Minibinder design against a Tylenchomorpha protein-tyrosine-phosphatase

A lone aspartate stood out among the loops that made up most of the binding site on this Tylenchomorpha protein-tyrosine-phosphatase, many of whose other residues were nonpolar. The binder was a helical miniprotein of 66 residues. All structures were computed, and every effect on binding was a judgment from the modelled interface, never a measurement.

Target sequence: MFVPPKVPEEKPQKPTILFSICEIRPHLFIAGYGAITEKKLKDHGITHVVDCTNIPKSKCYEGIEYFDVPVDDSEMGRLNKYFESSAEFIEQAKSKGGKTIVYCAAGVSRSAALCMVYLMISEKITLEESYIVVCRARPLIAPNNGFWRQMIDFEKEKTGQNTVQLLKGMNRPVPSVYLNKSKIIGST

Starting binder: DEKVKERIRELYKKTKDKKAKFIIMVLYIVFPRAEALMSEEEIEKFYSLLNNGKYEEALKMLMEKI

This is the structural model for those sequences.
């Protein structure tokens, strides 16, 4: 006599974080370009965009204010030229009750760096602390080492602090915060 | 490792599924940044995951490193 085995109930699959819009603050979001649709922007109440894709004639939606950051995701990219101006754009949107999304191609490098710098400026927190905040919201962030150098220099210039180091002794320099990532994600 | 980077590039060019293609693009960006924290055994496992089309699992492996 055959009795069919009970099939375990599987949880519905959620979209990967790659295709998600991630909330850093009630007014600040980060994503990769692949997650961007007009519906998603409207559903999140997005009023302002920092577009870090460097894609010519990228799609702009009606009723949204855009700030363009035309920098490639390369170690030679001069992202620091936009640190203060992008932060001011985000803060201006917040002061009007608006919400800003910052996105690049993958939501890993350019957008992550600008969000981290915004938090340093607006909340007066360290580079290390800003990484923790953004990484908890989007665990796959990994700015390139050129952007890390620019952010490290920015922190030193503005505060005299040096809370993240590019560590030697590995195949290539590694930001010190990466060694503690499992504790960042696994803790509250 | 240039062999792994070149393989990811090849897979990106060959892959037509938009979701898979996007994941492979992210692997190409993230792998060089995680590689410094990976052992030779972990790199070989990552390479095997790529060749078997297990791109989300490969990405998860990288995310656990950085």
């Amino acid at each position: 006599m055959f009795v069919p085995p009970k099939v375990p109930e599987e949880k519905p699959q959620k979209p990967t974080i790659l295709f998600s819009i991630c909330e850093i603050r009630p007014h600040l979001f980060i994503a990769g370009y692949g997650a961007i649709t007009e519906k998603k922007l409207k559903d999140h109440g997005i009023t302002h965009v920092v577009d870090c894709t460097n894609i010519p004639k990228s799609k702009c939606y009606e009723g949204i204010e855009y700030f363009d950051v035309p920098v490639d995701d390369s170690e030679m990219g001069r992202l620091n030229k936009y640190f203060e101006s992008s932060a001011e754009f985000i803060e201006q949107a917040k002061s009007k009750g608006g919400k800003t999304i910052v996105y690049c191609a993958a939501g890993v490098s350019r957008s992550a760096a600008l969000c981290m710098v915004y938090l340093m400026i607006s909340e007066k927190i360290t580079l290390e602390e800003s990484y923790i905040v953004v990484c908890r919201a989007r665990p796959l962030i990994a700015p390139n080492n050129g952007f890390w150098r620019q952010m490290i220099d920015f922190e030193k210039e503005k505060t005299g602090q040096n809370t993240v180091q590019l560590l030697k002794g590995m195949n290539r320099p590694v930001p010190s915060v990466y060694l503690n990532k499992s504790k960042i994600i696994g803790s509250t | 490792d240039e062999k792994v980077k070149e393989r990811i590039r090849e897979l990106y060019k060959k892959t037509k599924d938009k979701k898979a293609k996007f994941i492979i693009m992210v692997l190409y960006i993230v792998f060089p940044r995680a590689e410094a924290l990976m052992s030779e055994e972990e790199i070989e496992k990552f390479y095997s995951l790529l060749n078997n089309g297990k791109y989300e699992e490969a990405l998860k492996m990288l995310m656990e490193k950085i």

The binder met the target through its second helix (including positions 19 to 37), its fourth helix (including 56 to 63) and its terminal residue, 66. Each trial changed two binder residues in the parent sequence, the best design up to that point.

Trial 1, R33Y with M63L, was predicted to bind worse. Binder R33 had formed a salt bridge with target D73 and a hydrogen bond to the A142 backbone, while M63 lay against target P139 and L140. Tyrosine cannot supply that charge, but the variant could not be placed reliably, so the cause remained open.

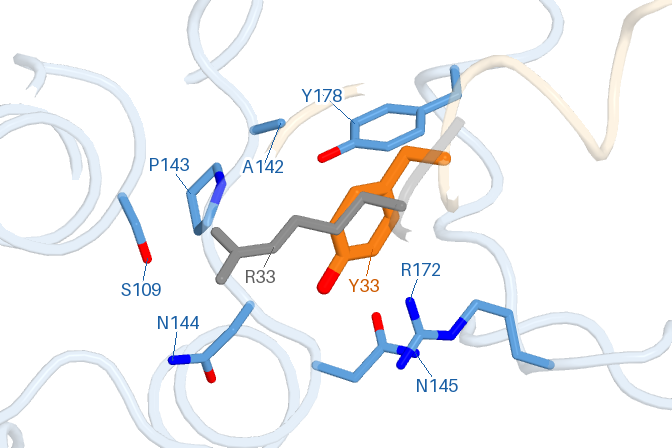
R33Y near target A142, N144 and R172, with the old side chain gray, the new one orange and target residues blue. Here and below, any dashes link polar atoms that lie close in one sampled model; the text follows the consensus of the predictions, so the two can differ.

In trial 2, R33H and A36Y were expected to reduce affinity. Binder A36 had only grazed the target loop from M170 to V174. A tyrosine there may have been too large, or histidine a poor substitute for arginine; the pose was too uncertain to tell.

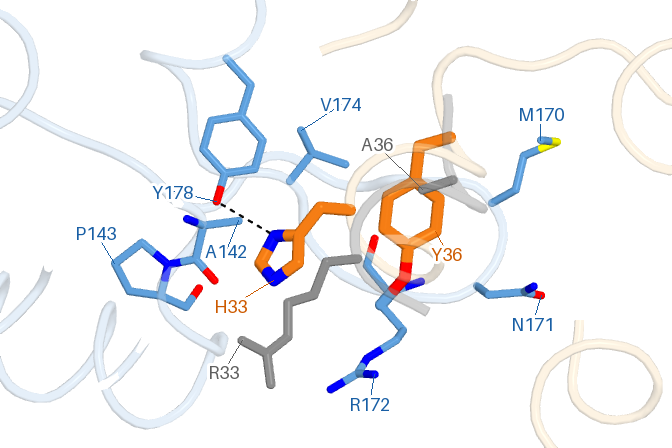
R33H and A36Y with target A142, M170, R172 and V174.

With I23K and I66W, in trial 3, the modelled interface deteriorated and no dependable pose emerged. Binder I23 had rested on target L18 and F19, an unwelcoming surface for a charge. I66 had touched target Y178 and hydrogen-bonded through its backbone to Y131 and K181, an arrangement tryptophan might crowd.

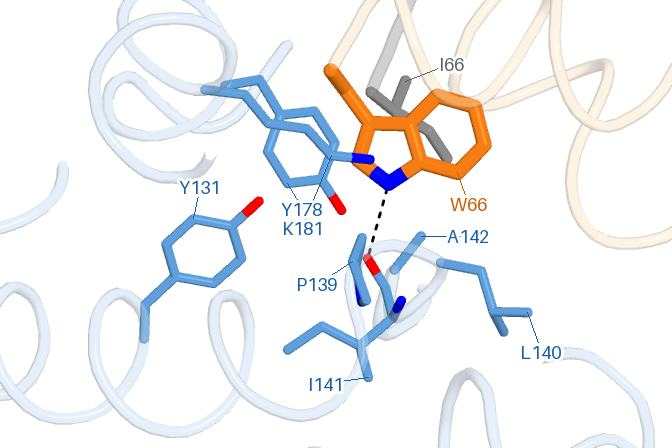
I66W with target Y131, Y178 and K181.

Trial 4 combined V26I with E56S and was predicted to diminish binding. Binder V26 had contacted target L18, whereas E56 had no lasting partner on the target. The variant's placement was uncertain, and the old contacts offered no clear explanation.

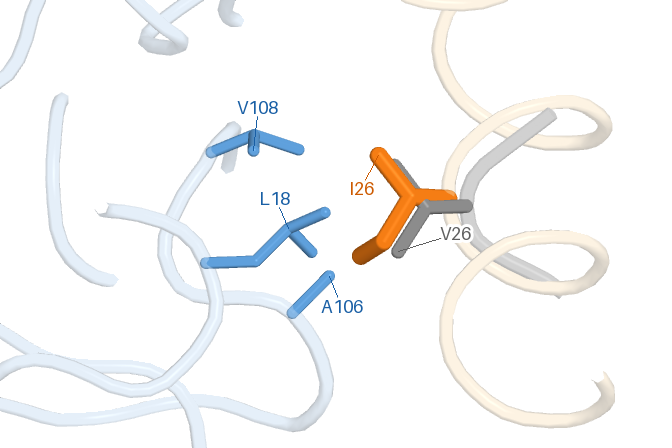
V26I with target L18, A106 and V108.

M63D and I66Y, in trial 5, were predicted to bind worse, again without a trustworthy pose. Aspartate plausibly suited the nonpolar target P139 and L140 poorly, and tyrosine may have been too bulky at the binder's terminus.

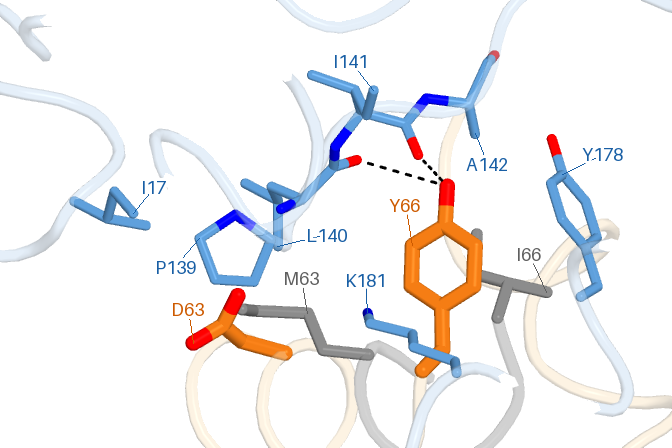
I66Y and M63D with target P139, L140, Y178 and K181.

Trial 6 paired V26I with R33A, and predicted affinity was about unchanged. Binder I26 kept target L18 and also reached V108, while A33 gave up the arginine's interactions and only brushed Y178. Binder P32 gained packing against target R172, but L37 lost target M170, and M63 lost P139 and K181. The salt bridge therefore seemed dispensable, at least alongside I26. The tolerance of I26 also cast suspicion on E56S in trial 4. The starting design remained the parent sequence.

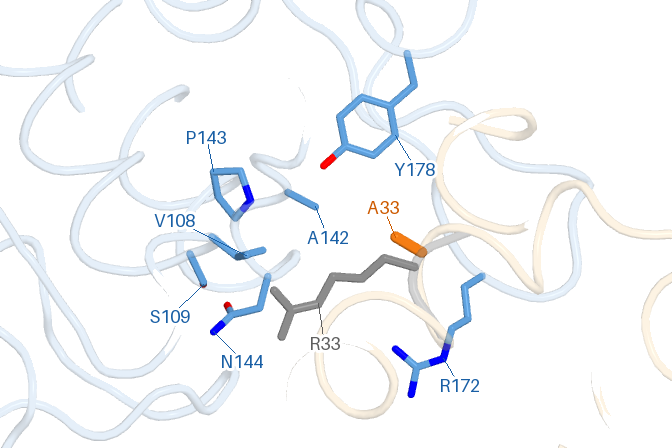
R33A with target A142, N144 and Y178.

In trial 7, K19F and A36L were expected to reduce affinity. Binder K19 had lain against target F19, so an aromatic partner was chemically reasonable, yet the variant found no reliable placement. Leucine, like the earlier tyrosine, added bulk at binder position 36, though either mutation could have been responsible.

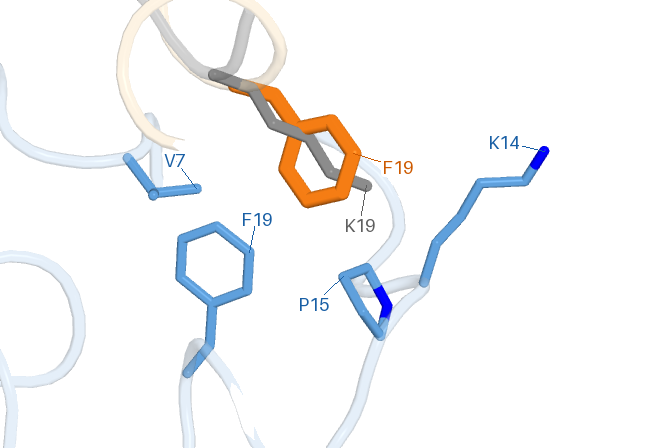
Binder K19F with target V7, P15 and F19.

Trial 8, F22Y with M63I, was predicted to boost binding. Binder Y22 kept the phenylalanine's contacts with target L18, F19 and G34, lost A106, and added hydrogen bonds to the backbone of G34 and A105. I63 retained the methionine's contacts. The new hydroxyl, satisfying backbone groups beside a nonpolar patch, was the likelier cause, although it was not tested alone. Both mutations entered the parent sequence.

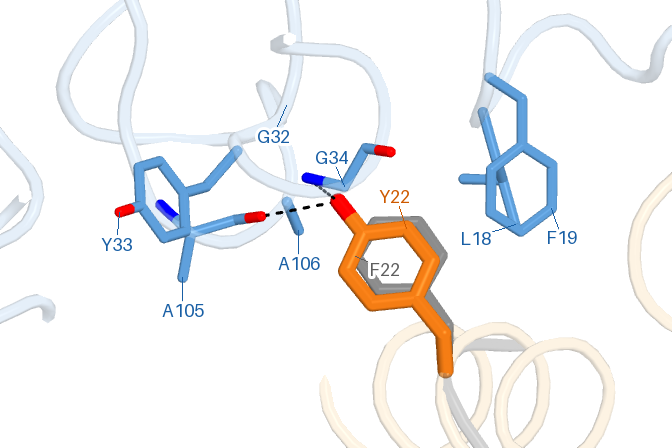
F22Y with target L18, F19, G34 and A105.

K19R and I66V, in trial 9, were expected to enhance affinity, and both were carried forward. Binder R19 lay on target F19 as lysine had. V66 kept target Y178 and the backbone hydrogen bond to K181 and gained A142, although the bond to Y131 was absent in this model. The smaller side chain may have let the terminus settle more snugly.

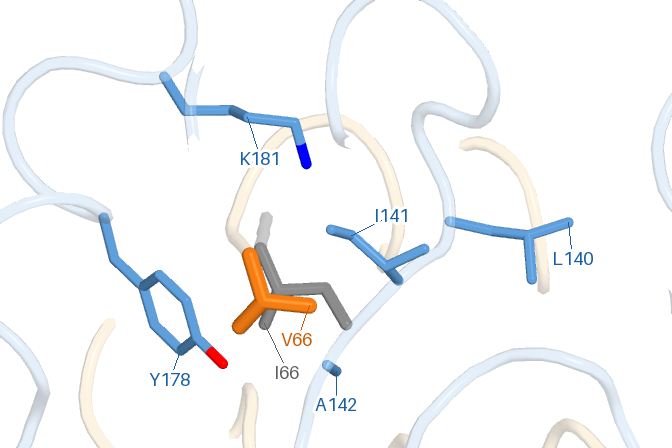
I66V with target A142, Y178 and K181.

The modelled interface deteriorated with Y28H and A36M in trial 10. Binder H28 touched target F2 just as tyrosine had. Position 36 exchanged its contact with target M170 for N171, R172 and V174, so a longer side chain reached further along the loop without evident benefit.

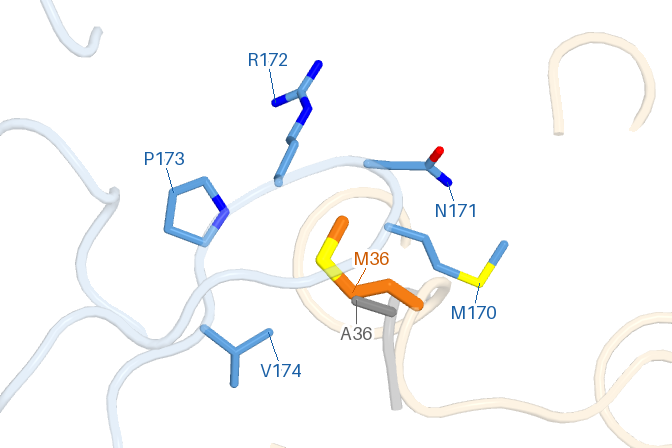
A36M with target M170, N171, R172 and V174.

Trial 11, Y22H with R33Q, was predicted to bind far worse. Binder H22 kept only target F19, losing P4, P5, L18, G34 and the backbone hydrogen bonds. Q33 hydrogen-bonded to target Y178 and the A142 and P143 backbone, but lost D73, S109 and N144. Binder V30 and L59 also came away from target V108 and L18. Since alanine had been tolerated at 33, losing the tyrosine was the more probable cause.

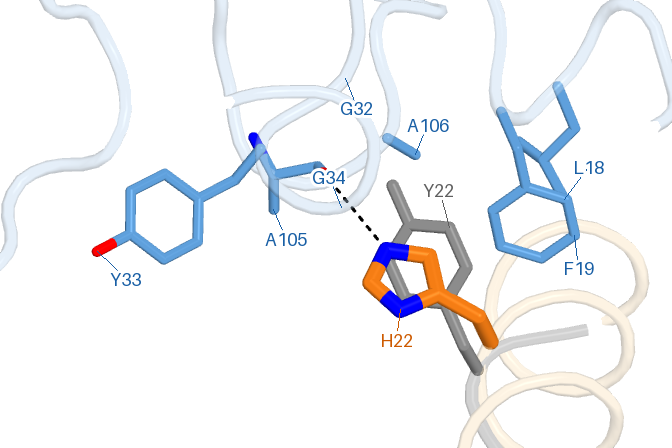
Y22H with target L18, F19, G34 and A105.

In trial 12, M25P and L59D were expected to reduce affinity sharply, and the pose became unreliable. Binder M25 had touched target F2, P4 and A106, and L59 had covered target L18. Proline may have distorted the second helix in mid-course, and aspartate would put a charge against a hydrocarbon surface.

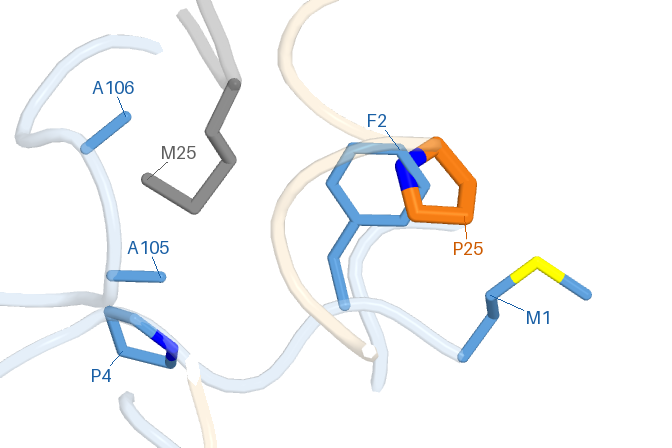
M25P, laid onto the earlier design's pose, with target F2, P4 and A106.

With I23T and A36P, in trial 13, the modelled interface improved, and both joined the parent sequence. Binder T23 kept target L18 but let go of F19. P36 held target M170 and added V174. Proline's compact ring may have fitted this loop better than the longer side chains tried there, but its share of the gain could not be separated from threonine's.

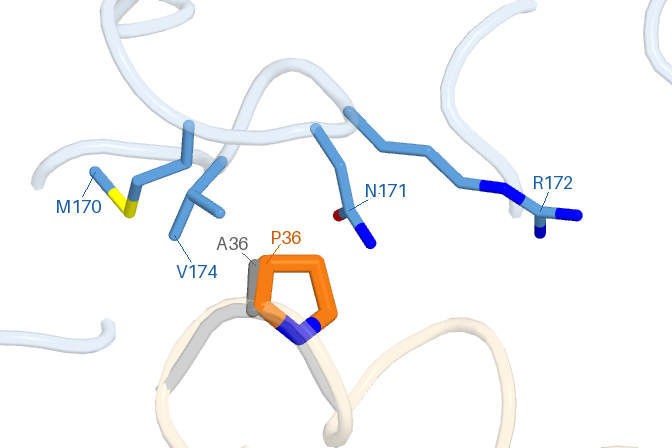
A36P with target M170, R172 and V174.

Trial 14, M25F with L37M, left predicted binding much the same. Binder F25 extended from target A106 to F2, P4 and A105, and binder R9 and K21 picked up target F2 and P5. M37 kept target V174 and Y178 but lost M170. Gains and losses may have cancelled, and neither mutation was kept.

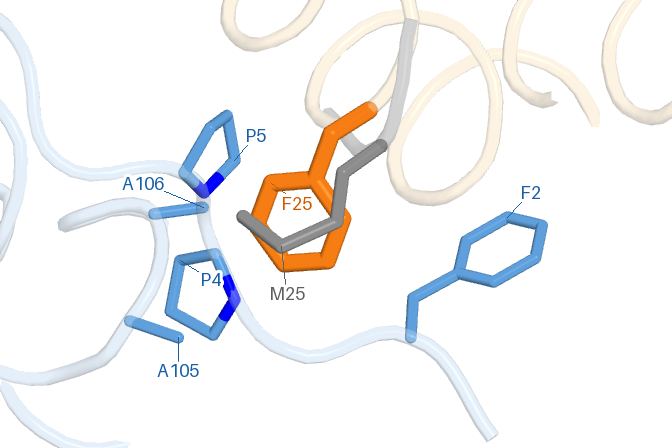
M25F with target F2, P4, A105 and A106.

R19K and I29T, in trial 15, made little difference to expected affinity and were not adopted. Binder K19 stayed on target F19 and added a salt bridge to E10. Position 29 remained marginal, skimming target D73 and V108 and no longer A106. Lysine and arginine thus looked interchangeable, hinting that I66V had mattered more in trial 9.

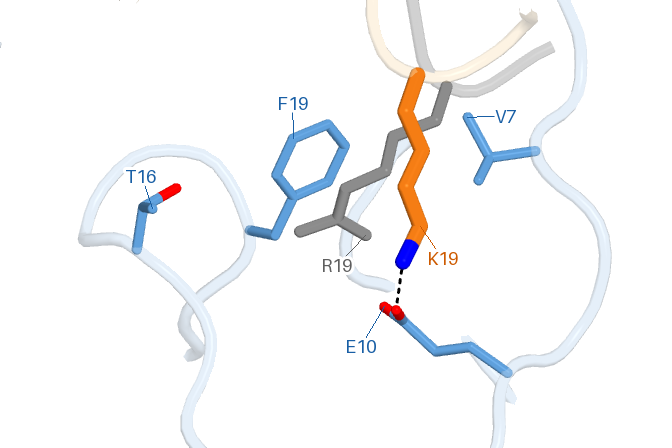
R19K with target E10 and F19.

The best design came from trial 13 and carried K19R, F22Y, I23T, A36P, M63I and I66V. It was predicted to bind far better than the start, with a confidently modelled interface, although binder K5 sat near the like charge of target R172.

Final binder: DEKVKERIRELYKKTKDKRAKYTIMVLYIVFPRAEPLMSEEEIEKFYSLLNNGKYEEALKMLIEKV

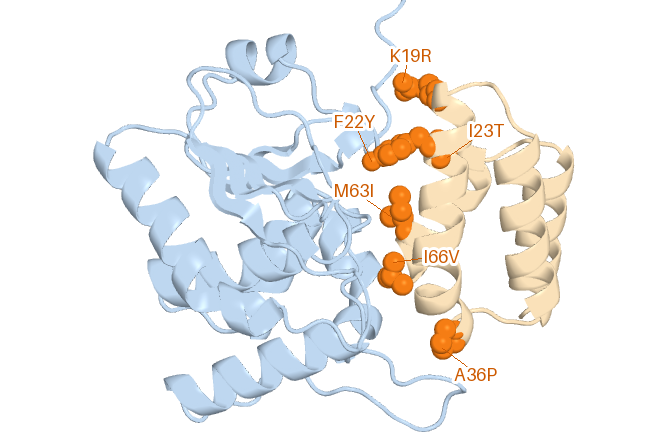
The final complex, with the target pale blue, the binder pale orange and side chains that differ from the start as orange spheres.

Overall, the predictions favored a binder that covered target L18 and F19, with tyrosine at 22 also hydrogen-bonding to the G34 and A105 backbone. Threonine at 23, valine at 26 and leucine at 59 shared target L18, and lysine or arginine at 19 lay on F19. Binder M25 and V30 covered target A106 and V108. Arginine at 33 paired with target D73, though alanine was tolerated alongside V26I. Compact nonpolar residues suited the rest: proline at 36 and leucine at 37 against target M170 and V174, isoleucine at 63 against P139 and L140, and valine at 66 against A142 and Y178.

Because mutations came in pairs, the warnings were tentative. The predictions disfavored designs with bulky residues at binder 36 or 66, charges at 23, 59 or 63, proline at 25, or histidine at 22, and extra contacts alone did not ensure better predicted binding.